The starting design was an 88-residue minibinder with four helices and a short strand, set against an ImmA/IrrE family metallo-endopeptidase from Bacillales.

Target sequence: MSDRIGKIIKFFEYMNPNIHISVYRSSQDPGVRSFLSFFGAEGAASLNLDTGAVDISINDDVFRKAMIYEELGHALQYHRDGHVDVGSIDYFRREIEVAECLIERASNDRLKLSEDEIKQTEINIKIYQDKLRNLEG

Starting binder: ETEAERAVRGVRRRYGDVDPDELRRMFDRHFDRDERLLALGDDPEVRRLRRESTRAFLSALARRLFPDGNAPFFHFRSEEALEAFFGN

Here is the predicted structure of the unmutated complex.
Amino acid sequence: MSDRIGKIIKFFEYMNPNIHISVYRSSQDPGVRSFLSFFGAEGAASLNLDTGAVDISINDDVFRKAMIYEELGHALQYHRDGHVDVGSIDYFRREIEVAECLIERASNDRLKLSEDEIKQTEINIKIYQDKLRNLEG
Amino acid sequence: ETEAERAVRGVRRRYGDVDPDELRRMFDRHFDRDERLLALGDDPEVRRLRRESTRAFLSALARRLFPDGNAPFFHFRSEEALEAFFGN
């Protein structure tokens, strides 16, 4: 049985040796599932301001490809731009950027996502665009 | 080990500044409030009040866990969860 999440993480680390991530999986840490469930989430990425690493927490009971790439996309964003305040203009721009990248890669066959993953990603873009628009004016 | 204790341990492993007793009190207050709402019945108005109570709790938890605005980028399970987190 292959560990698809582990392979994606290893490849990310190989391609990005200067980006430090710490991955916490619900199969290895029961508290991860409970924490994510309180927020209605399956994954999370945050910058550890003490270490500079990006902490990635995931429910790994099911392989959720779009989620994995989304969280790694946020690690790239943290490496590029640093900290961002939740709910700010730049916070929503980061969400839109990652989601649009997923859709682009899916549309040119560089990333195989299910129809449901594509639809949900497109919905999220619209929601985040609405939130960004409300902040800008 | 209770669900609250498990959740506190997971939170502390990620966001370790927060006093575990304070987190437990926050969870206990929320569960107590939700239990009181459940005692009023299961009609649509009670269900709405419980959703609002949960939203308020999650907002308070986020402010306590992420005081510098350093909240995660969450991959939300649903549109409803996403909107609940941002308070809409």
């Amino acid at each position: 049985m292959s560990d698809r999440i582990g392979k994606i993480i290893k490849f990310f680390e190989y391609m990005n040796p200067n980006i430090h991530i710490s991955v916490y999986r619900s199969s290895q840490d029961p508290g991860v599932r409970s924490f994510l469930s309180f927020f209605g989430a399956e994954g999370a990425a945050s910058l550890n301001l003490d270490t500079g690493a990006v902490d990635i927490s995931i429910n790994d009971d099911v392989f959720r490809k779009a989620m994995i790439y989304e969280e790694l996309g946020h690690a790239l964003q943290y490496h590029r731009d640093g900290h961002v305040d939740v709910g700010s203009i730049d916070y929503f721009r980061r969400e839109i950027e990652v989601a649009e990248c997923l859709i682009e890669r899916a549309s040119n066959d560089r990333l195989k996502l299910s129809e449901d993953e594509i639809k949900q990603t497109e919905i999220n873009i619209k929601i985040y665009q609405d939130k960004l628009r409300n902040l800008e004016g | 080990e209770t669900e609250a204790e498990r959740a506190v341990r997971g939170v502390r492993r990620r966001y370790g500044d927060v006093d575990p007793d304070e987190l437990r009190r926050m969870f206990d207050r929320h569960f107590d409030r939700d239990e009181r709402l459940l005692a009023l019945g299961d009609d649509p108005e009670v269900r709405r009040l419980r959703r609002e109570s949960t939203r308020a709790f999650l907002s308070a938890l986020a402010r306590r866990l992420f005081p510098d605005g350093n909240a995660p980028f969450f991959h939300f399970r649903s549109e409803e969860a996403l909107e609940a987190f941002f308070g809409n």

All structures and binding effects here were predicted by computation, and none was measured in a lab.

The binder's first three helices gathered around a target helix carrying F35, F38 and F39. Its strand paired with target residues E42 to A45, placing binder F73 in a pocket lined by target H74, Y78, V84, Y91, R94 and E95. Helix 4 covered target F92, I127, Y128 and K131. Each candidate was built on the best design so far, which I call the template.

## Candidate 1: G10V

With G10V, the binder's predicted binding was about level with the template's. Glycine in helix 1 had only grazed target G31, whereas valine rested against G31 and F35. The added nonpolar contact was not enough by itself, and the template stayed.

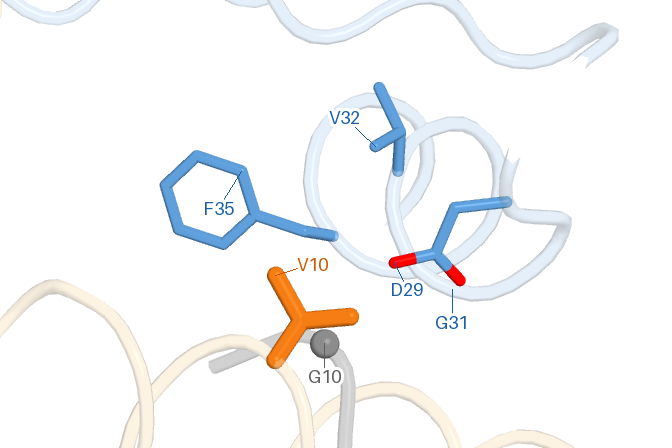
G10V beside target D29, G31, V32 and F35, with the old side chain gray, the new one orange and target residues blue. Each close-up shows one of several predicted models, with close polar atoms joined by dashes; the text counts only contacts that most of the models share.

## Candidate 2: N70V+A71T+F86T

The computed consequence of N70V+A71T+F86T was weaker binding. In the binder's loop, N70 had hydrogen-bonded to the target's L47 backbone and A71 had touched target V86. On helix 4, F86 had lain against target Y91, F92, Y128 and K131. The candidate could not be placed reliably, so losing that bond or that ring is only a possible explanation.

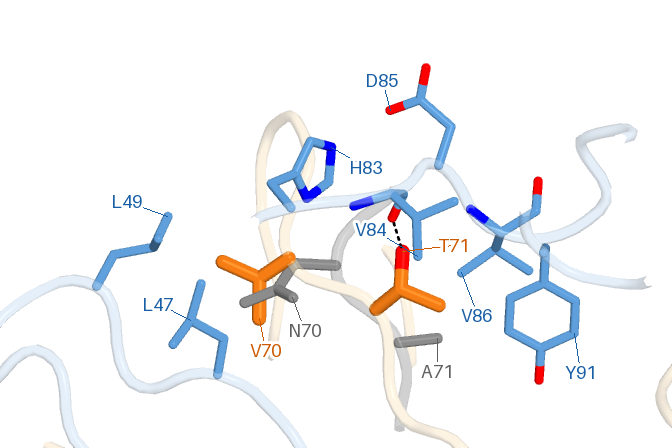
N70V and A71T near target L47, L49, H83 and V86.

## Candidate 3: A7I

Relative to the template, A7I left modelled binding essentially unchanged. Alanine in helix 1 had touched target F38, and isoleucine reached S34 as well. There seemed to be room for a larger side chain, but the change was not kept.

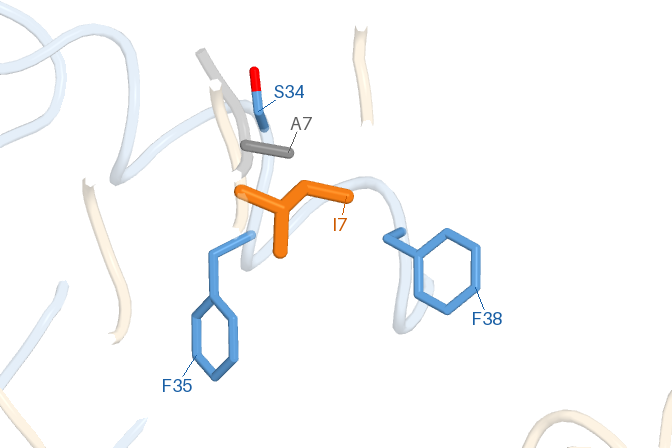
A7I beside target S34, F35 and F38.

## Candidate 4: A7I+G10V+G16P

When A7I+G10V+G16P was applied, predicted binding strengthened. Binder I7 now met target S34, F35 and F38, while V10 met target G31 and F35. In the following loop, P16 brushed target D50, where glycine had made no lasting contact.

Neither helix change had helped alone. They may have cooperated around target F35, or proline may have stiffened the loop, but this candidate could not separate those ideas. It became the template.

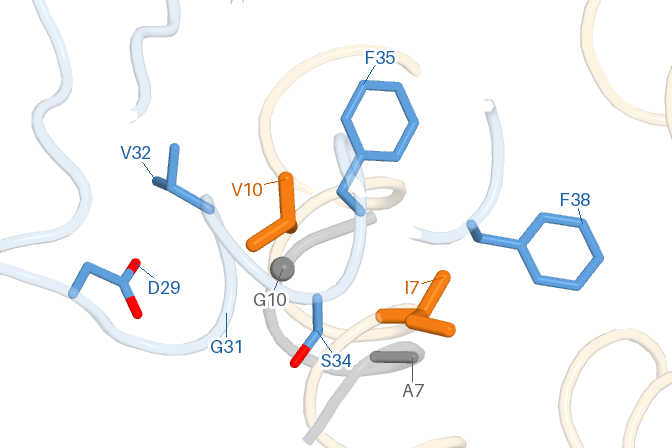
A7I and G10V with target G31, S34, F35 and F38.

## Candidate 5: R14L

Once the binder carried R14L, its expected affinity rose. In the template, this helix 1 arginine had hydrogen-bonded to target S46 and the L47 backbone. Leucine gave up those bonds and settled against target F35 and D55. Covering an aromatic ring was probably worth more than polar bonds that must compete with water. R14L was carried forward.

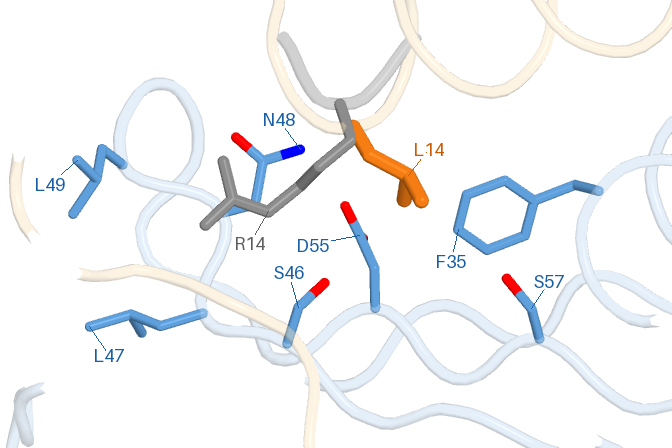
R14L among target F35, S46, L47 and D55.

## Candidate 6: R13E+H30L+F73H

With R13E+H30L+F73H, the binder ranked far below the template in predicted binding. Binder position 13 lost its salt bridge to target D29, while L30 in helix 2 touched target F38 as histidine had. On the strand, H73 kept the backbone pairing and gained a hydrogen bond to target E95, but lost target V84. Burying a more polar ring may have been costly, though the charge reversal could also have contributed.

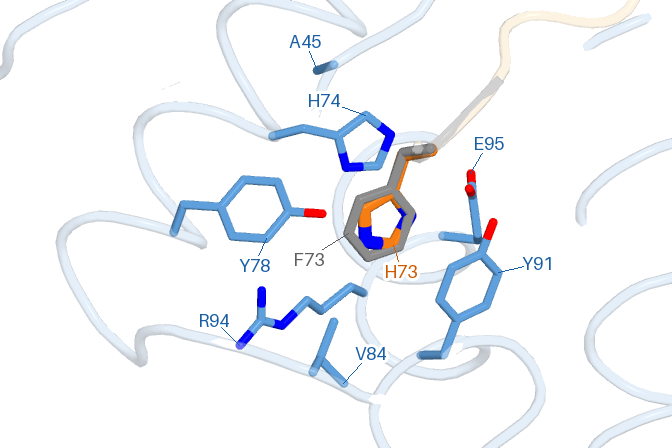
F73H among target H74, Y78, V84, Y91 and E95.

## Candidate 7: R6W+L61V+F76Y

The modelled result of R6W+L61V+F76Y was weakened binding. W6 in helix 1 stayed against target P30 and G31 but lacked arginine's hydrogen bond to S34. The shorter V61 in helix 3 kept target F38 and lost F39, and Y76 on the strand remained as peripheral as phenylalanine had been. Either lost contact could have mattered.

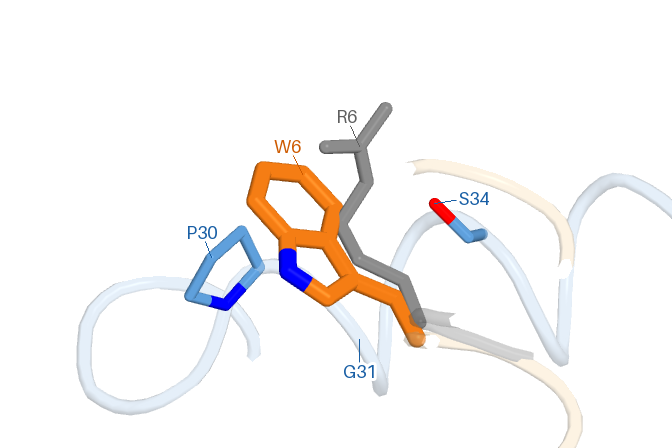
R6W next to target P30, G31 and S34.

## Candidate 8: R13E

Compared with the template, R13E made predicted binding deteriorate. The salt bridge from helix 1 to target D29 disappeared, and glutamate only skimmed target Y24 and D55. A negative charge probably sat poorly near those two aspartates. The drop was smaller than in candidate 6, suggesting that the other changes there had added harm.

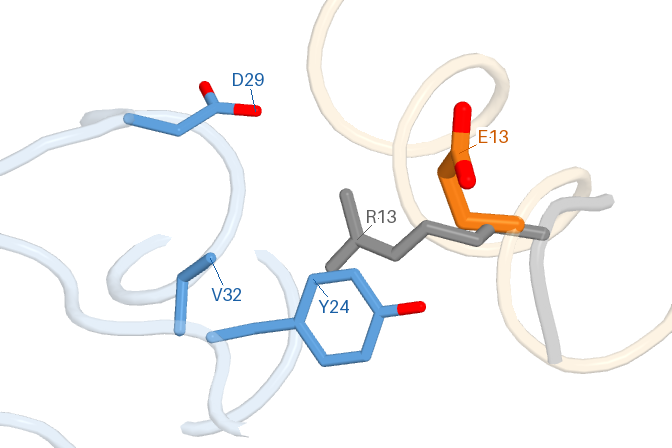
R13E facing target Y24, D29 and V32.

## Candidate 9: R13L

When R13L was introduced, the computed hold on the target strengthened. Leucine also gave up the salt bridge to target D29, but it stayed against Y24, and its backbone hydrogen-bonded to target N48. Binder L14 reached target Y24 too. The bridge was evidently dispensable, so glutamate's problem had more likely been its charge or looser fit. This became the template.

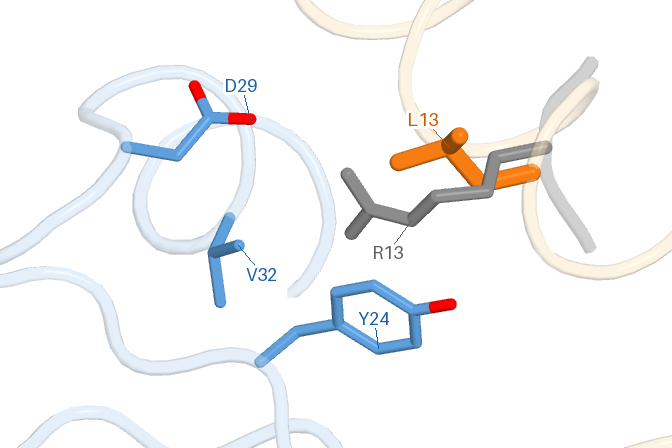
R13L facing target Y24, D29 and V32.

## Candidate 10: L13E+L14A+L82F

With the binder carrying L13E+L14A+L82F, expected affinity fell sharply. E13 put a negative charge near target D29, and A14 lost leucine's contacts with target Y24, F35 and D55. On helix 4, F82 added target F92 and K131 to I127 and Y128. Stripping the nonpolar end of helix 1 seems the likeliest cause, although the effect of L82F was not isolated.

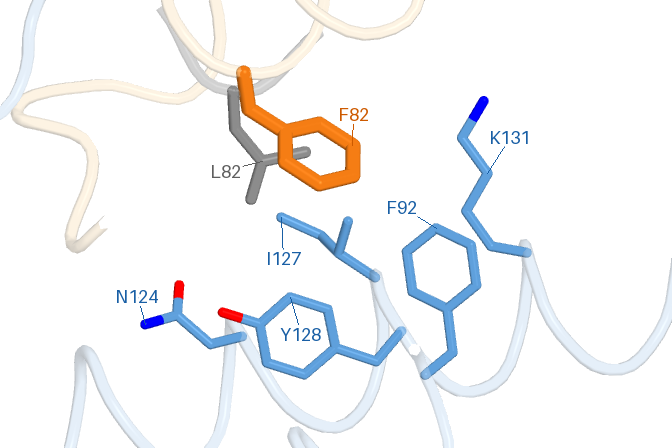
L82F among target F92, I127, Y128 and K131.

## Candidate 11: F57M+F73W+F86M

With F57M+F73W+F86M, the design was predicted to bind far less well than the template. M57 in helix 3 still touched target F38. W73 hydrogen-bonded to target Y78, but neighbouring binder P72 lost its backbone bond to target Y91. M86 kept target F92 while losing Y91 and K131. Tryptophan may have been too bulky for the pocket, with the lost helix 4 ring a second possible cost.

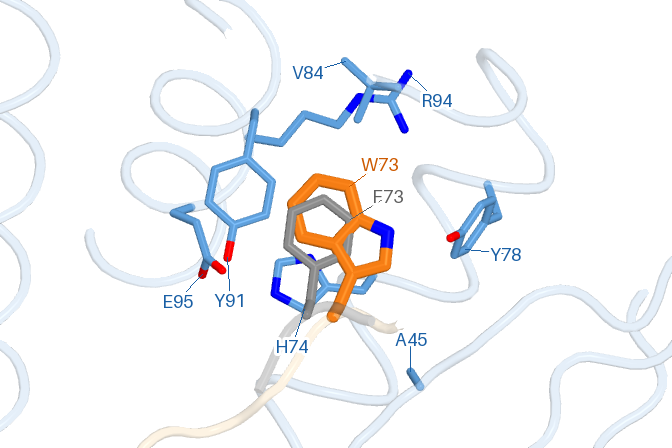
F73W with target A45, H74, Y78, Y91 and E95.

## Candidate 12: L58W+F73W+E83W

The predicted consequence of L58W+F73W+E83W was much weaker binding. W58 in helix 3 retained target F38 and F39, and W83 in helix 4 traded a salt bridge with target K131 for contact with I127 and K131. W73 again bonded to target Y78, and binder P72 again lost its bond to target Y91. That repetition cast suspicion on F73W without isolating it.

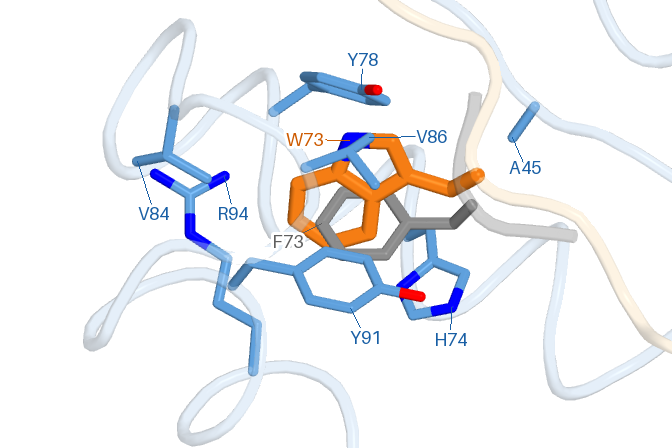
F73W with target H74, Y78, V84, V86 and Y91.

## Candidate 13: R6I+F57I+F73D

Relative to the template, modelled binding deteriorated severely with R6I+F57I+F73D. Binder R6 had hydrogen-bonded to target S34, F57 had touched target F38, and F73 had filled the pocket. No dependable placement emerged, so the new contacts are unknown. On chemical grounds, aspartate would be a poor match for an aromatic pocket beside target E95.

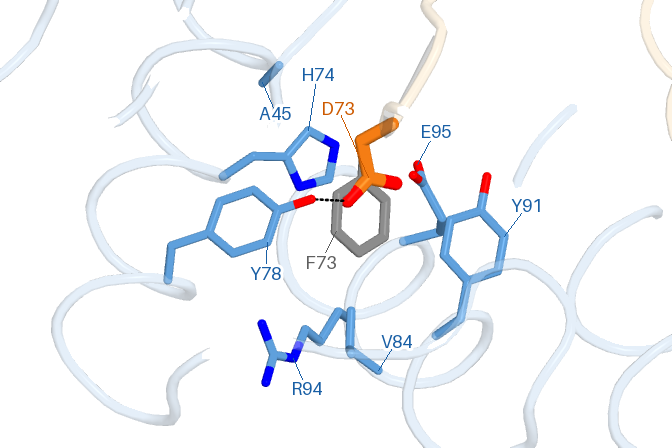
F73D with target H74, Y78, Y91, R94 and E95.

## Candidate 14: F31V+G69Q+F73T

When F31V+G69Q+F73T was applied, computed binding weakened greatly. V31 in helix 2 no longer reached target F38, while Q69 in the loop kept the backbone bond to target V86 and added D85. T73 preserved the strand pairing, but of the pocket's side chains it touched only target H74 and Y91. Backbone pairing apparently could not make up for the missing rings.

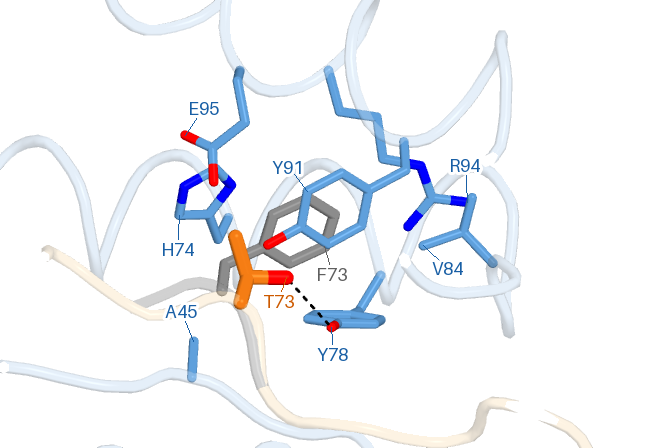
F73T with target A45, H74, Y78 and Y91.

## Candidate 15: E83D

When the binder carried E83D, its expected affinity held steady. The shorter acid on helix 4 lost the salt bridge to target K131 and found no other stable partner, which suggests that the bridge contributed little. The template kept E83.

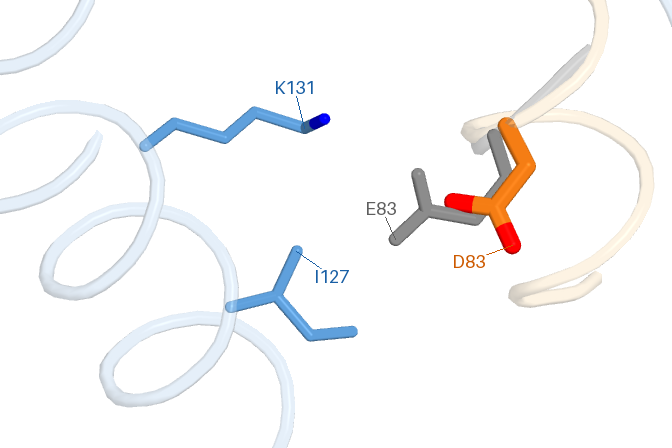
E83D near target I127 and K131.

## Candidate 16: R9H+F76M+E79W

With R9H+F76M+E79W, predicted binding fell below the template's. H9 in helix 1 replaced a salt bridge to target D29 with a hydrogen bond. M76 met target A41 more firmly than phenylalanine had, but W79 in helix 4 only grazed target I127, where glutamate had lain along I123 and I127. Binder R77 also lost a hydrogen bond to target S37. No single change could be blamed.

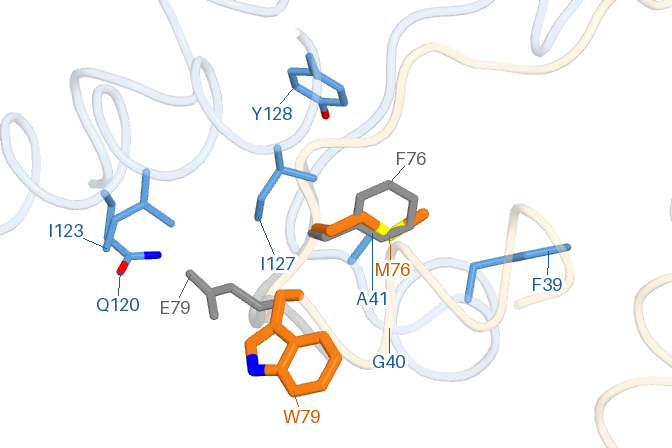
F76M and E79W near target F39, A41, I123 and I127.

## Candidate 17: I7A+F27Y+L58T

The computed effect of I7A+F27Y+L58T was weaker binding. A7 kept target S34 but lost F35 and F38, while Y27 in helix 2 still met target F38. T58 stayed on target F39 and exchanged its packing against F38 for a hydrogen bond to that residue's backbone. Thinner nonpolar cover over the target's phenylalanines is a plausible reason.

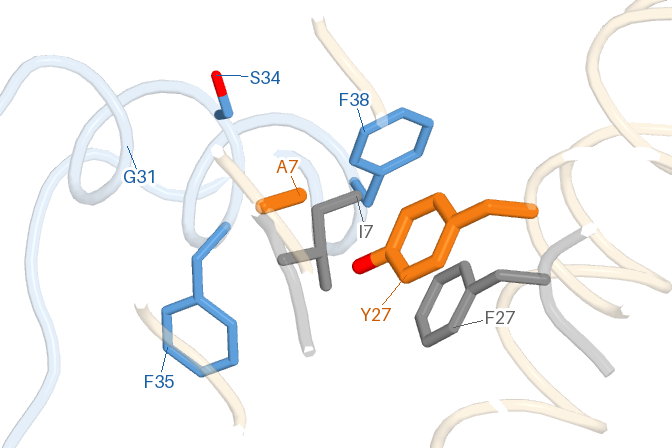
I7A and F27Y around target S34, F35 and F38.

## Candidate 18: V11L+R12S+L13R

Against the template, V11L+R12S+L13R improved modelled binding. All three sat in helix 1. L11 touched target F35 as valine had, and position 12 had no lasting target contact before or after. The restored R13 lay against target Y24 without regaining its salt bridge.

Leucine may have fitted target F35 better, but the contacts do not really explain the gain, especially as R13L had helped earlier. All three changes entered the template.

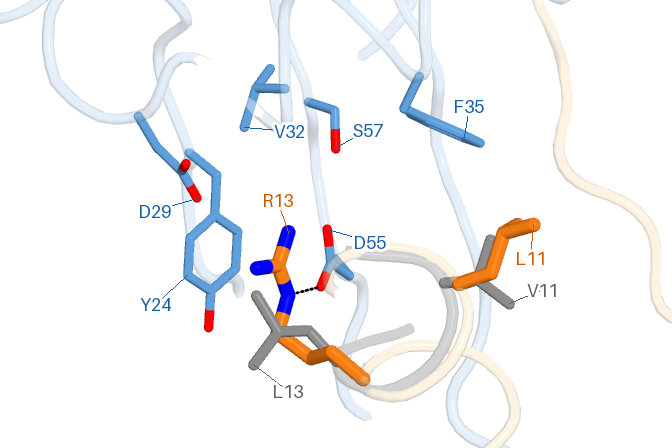
V11L and L13R near target Y24, D29, F35 and D55.

## Candidate 19: F27S+F57L+E83D

Once the binder carried F27S+F57L+E83D, its predicted affinity dropped steeply. S27 and L57 both lost target F38, as did the unchanged binder F31. D83 kept the salt bridge to target K131 this time. Since E83D alone had been neutral on the previous template, dismantling the aromatic cluster around target F38 was the likely cause.

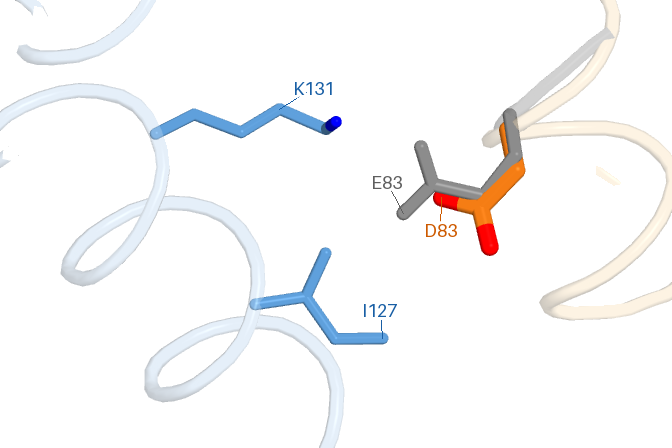
E83D beside target I127 and K131.

## The resulting design

The best design was candidate 18, with predicted binding far better than the start's. It carried A7I+G10V+V11L+R12S+R14L+G16P, position 13 having returned to arginine.

Final binder: ETEAERIVRVLSRLYPDVDPDELRRMFDRHFDRDERLLALGDDPEVRRLRRESTRAFLSALARRLFPDGNAPFFHFRSEEALEAFFGN

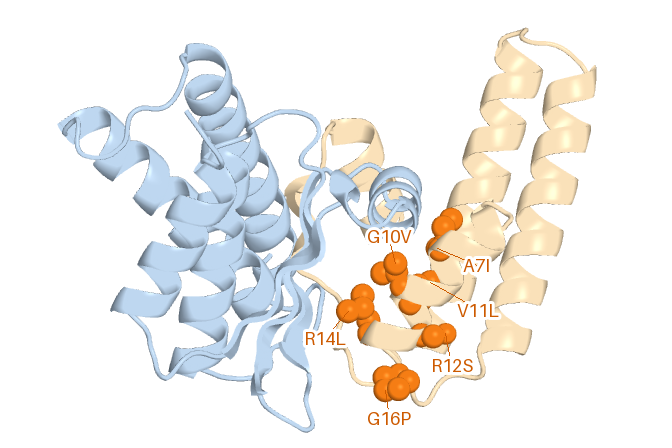
The whole final complex, with the target pale blue, the binder pale orange and side chains that differ from the start as orange spheres.

## What this target wants

The predictions favor generous nonpolar cover over target F35, F38 and F39. Aliphatic side chains at binder positions 7, 10, 11 and 14 surrounded the first ring, with L14 supported by a single change. Binder F27, F31, F57, L58 and L61 enclosed the other two, and every candidate that shrank one of them fared worse, always alongside other changes.

They also favor keeping the paired strand, with phenylalanine at binder position 73, and F86 against target Y91 and F92. Every candidate with histidine, tryptophan, aspartate or threonine at 73 did far worse, though none tested that change alone.

Binder position 13 accepted leucine or arginine, whereas glutamate near target D29 is best avoided. Salt bridges from binder positions 13 and 83 looked optional, and a new hydrogen bond generally appeared a poor trade for a snug nonpolar fit.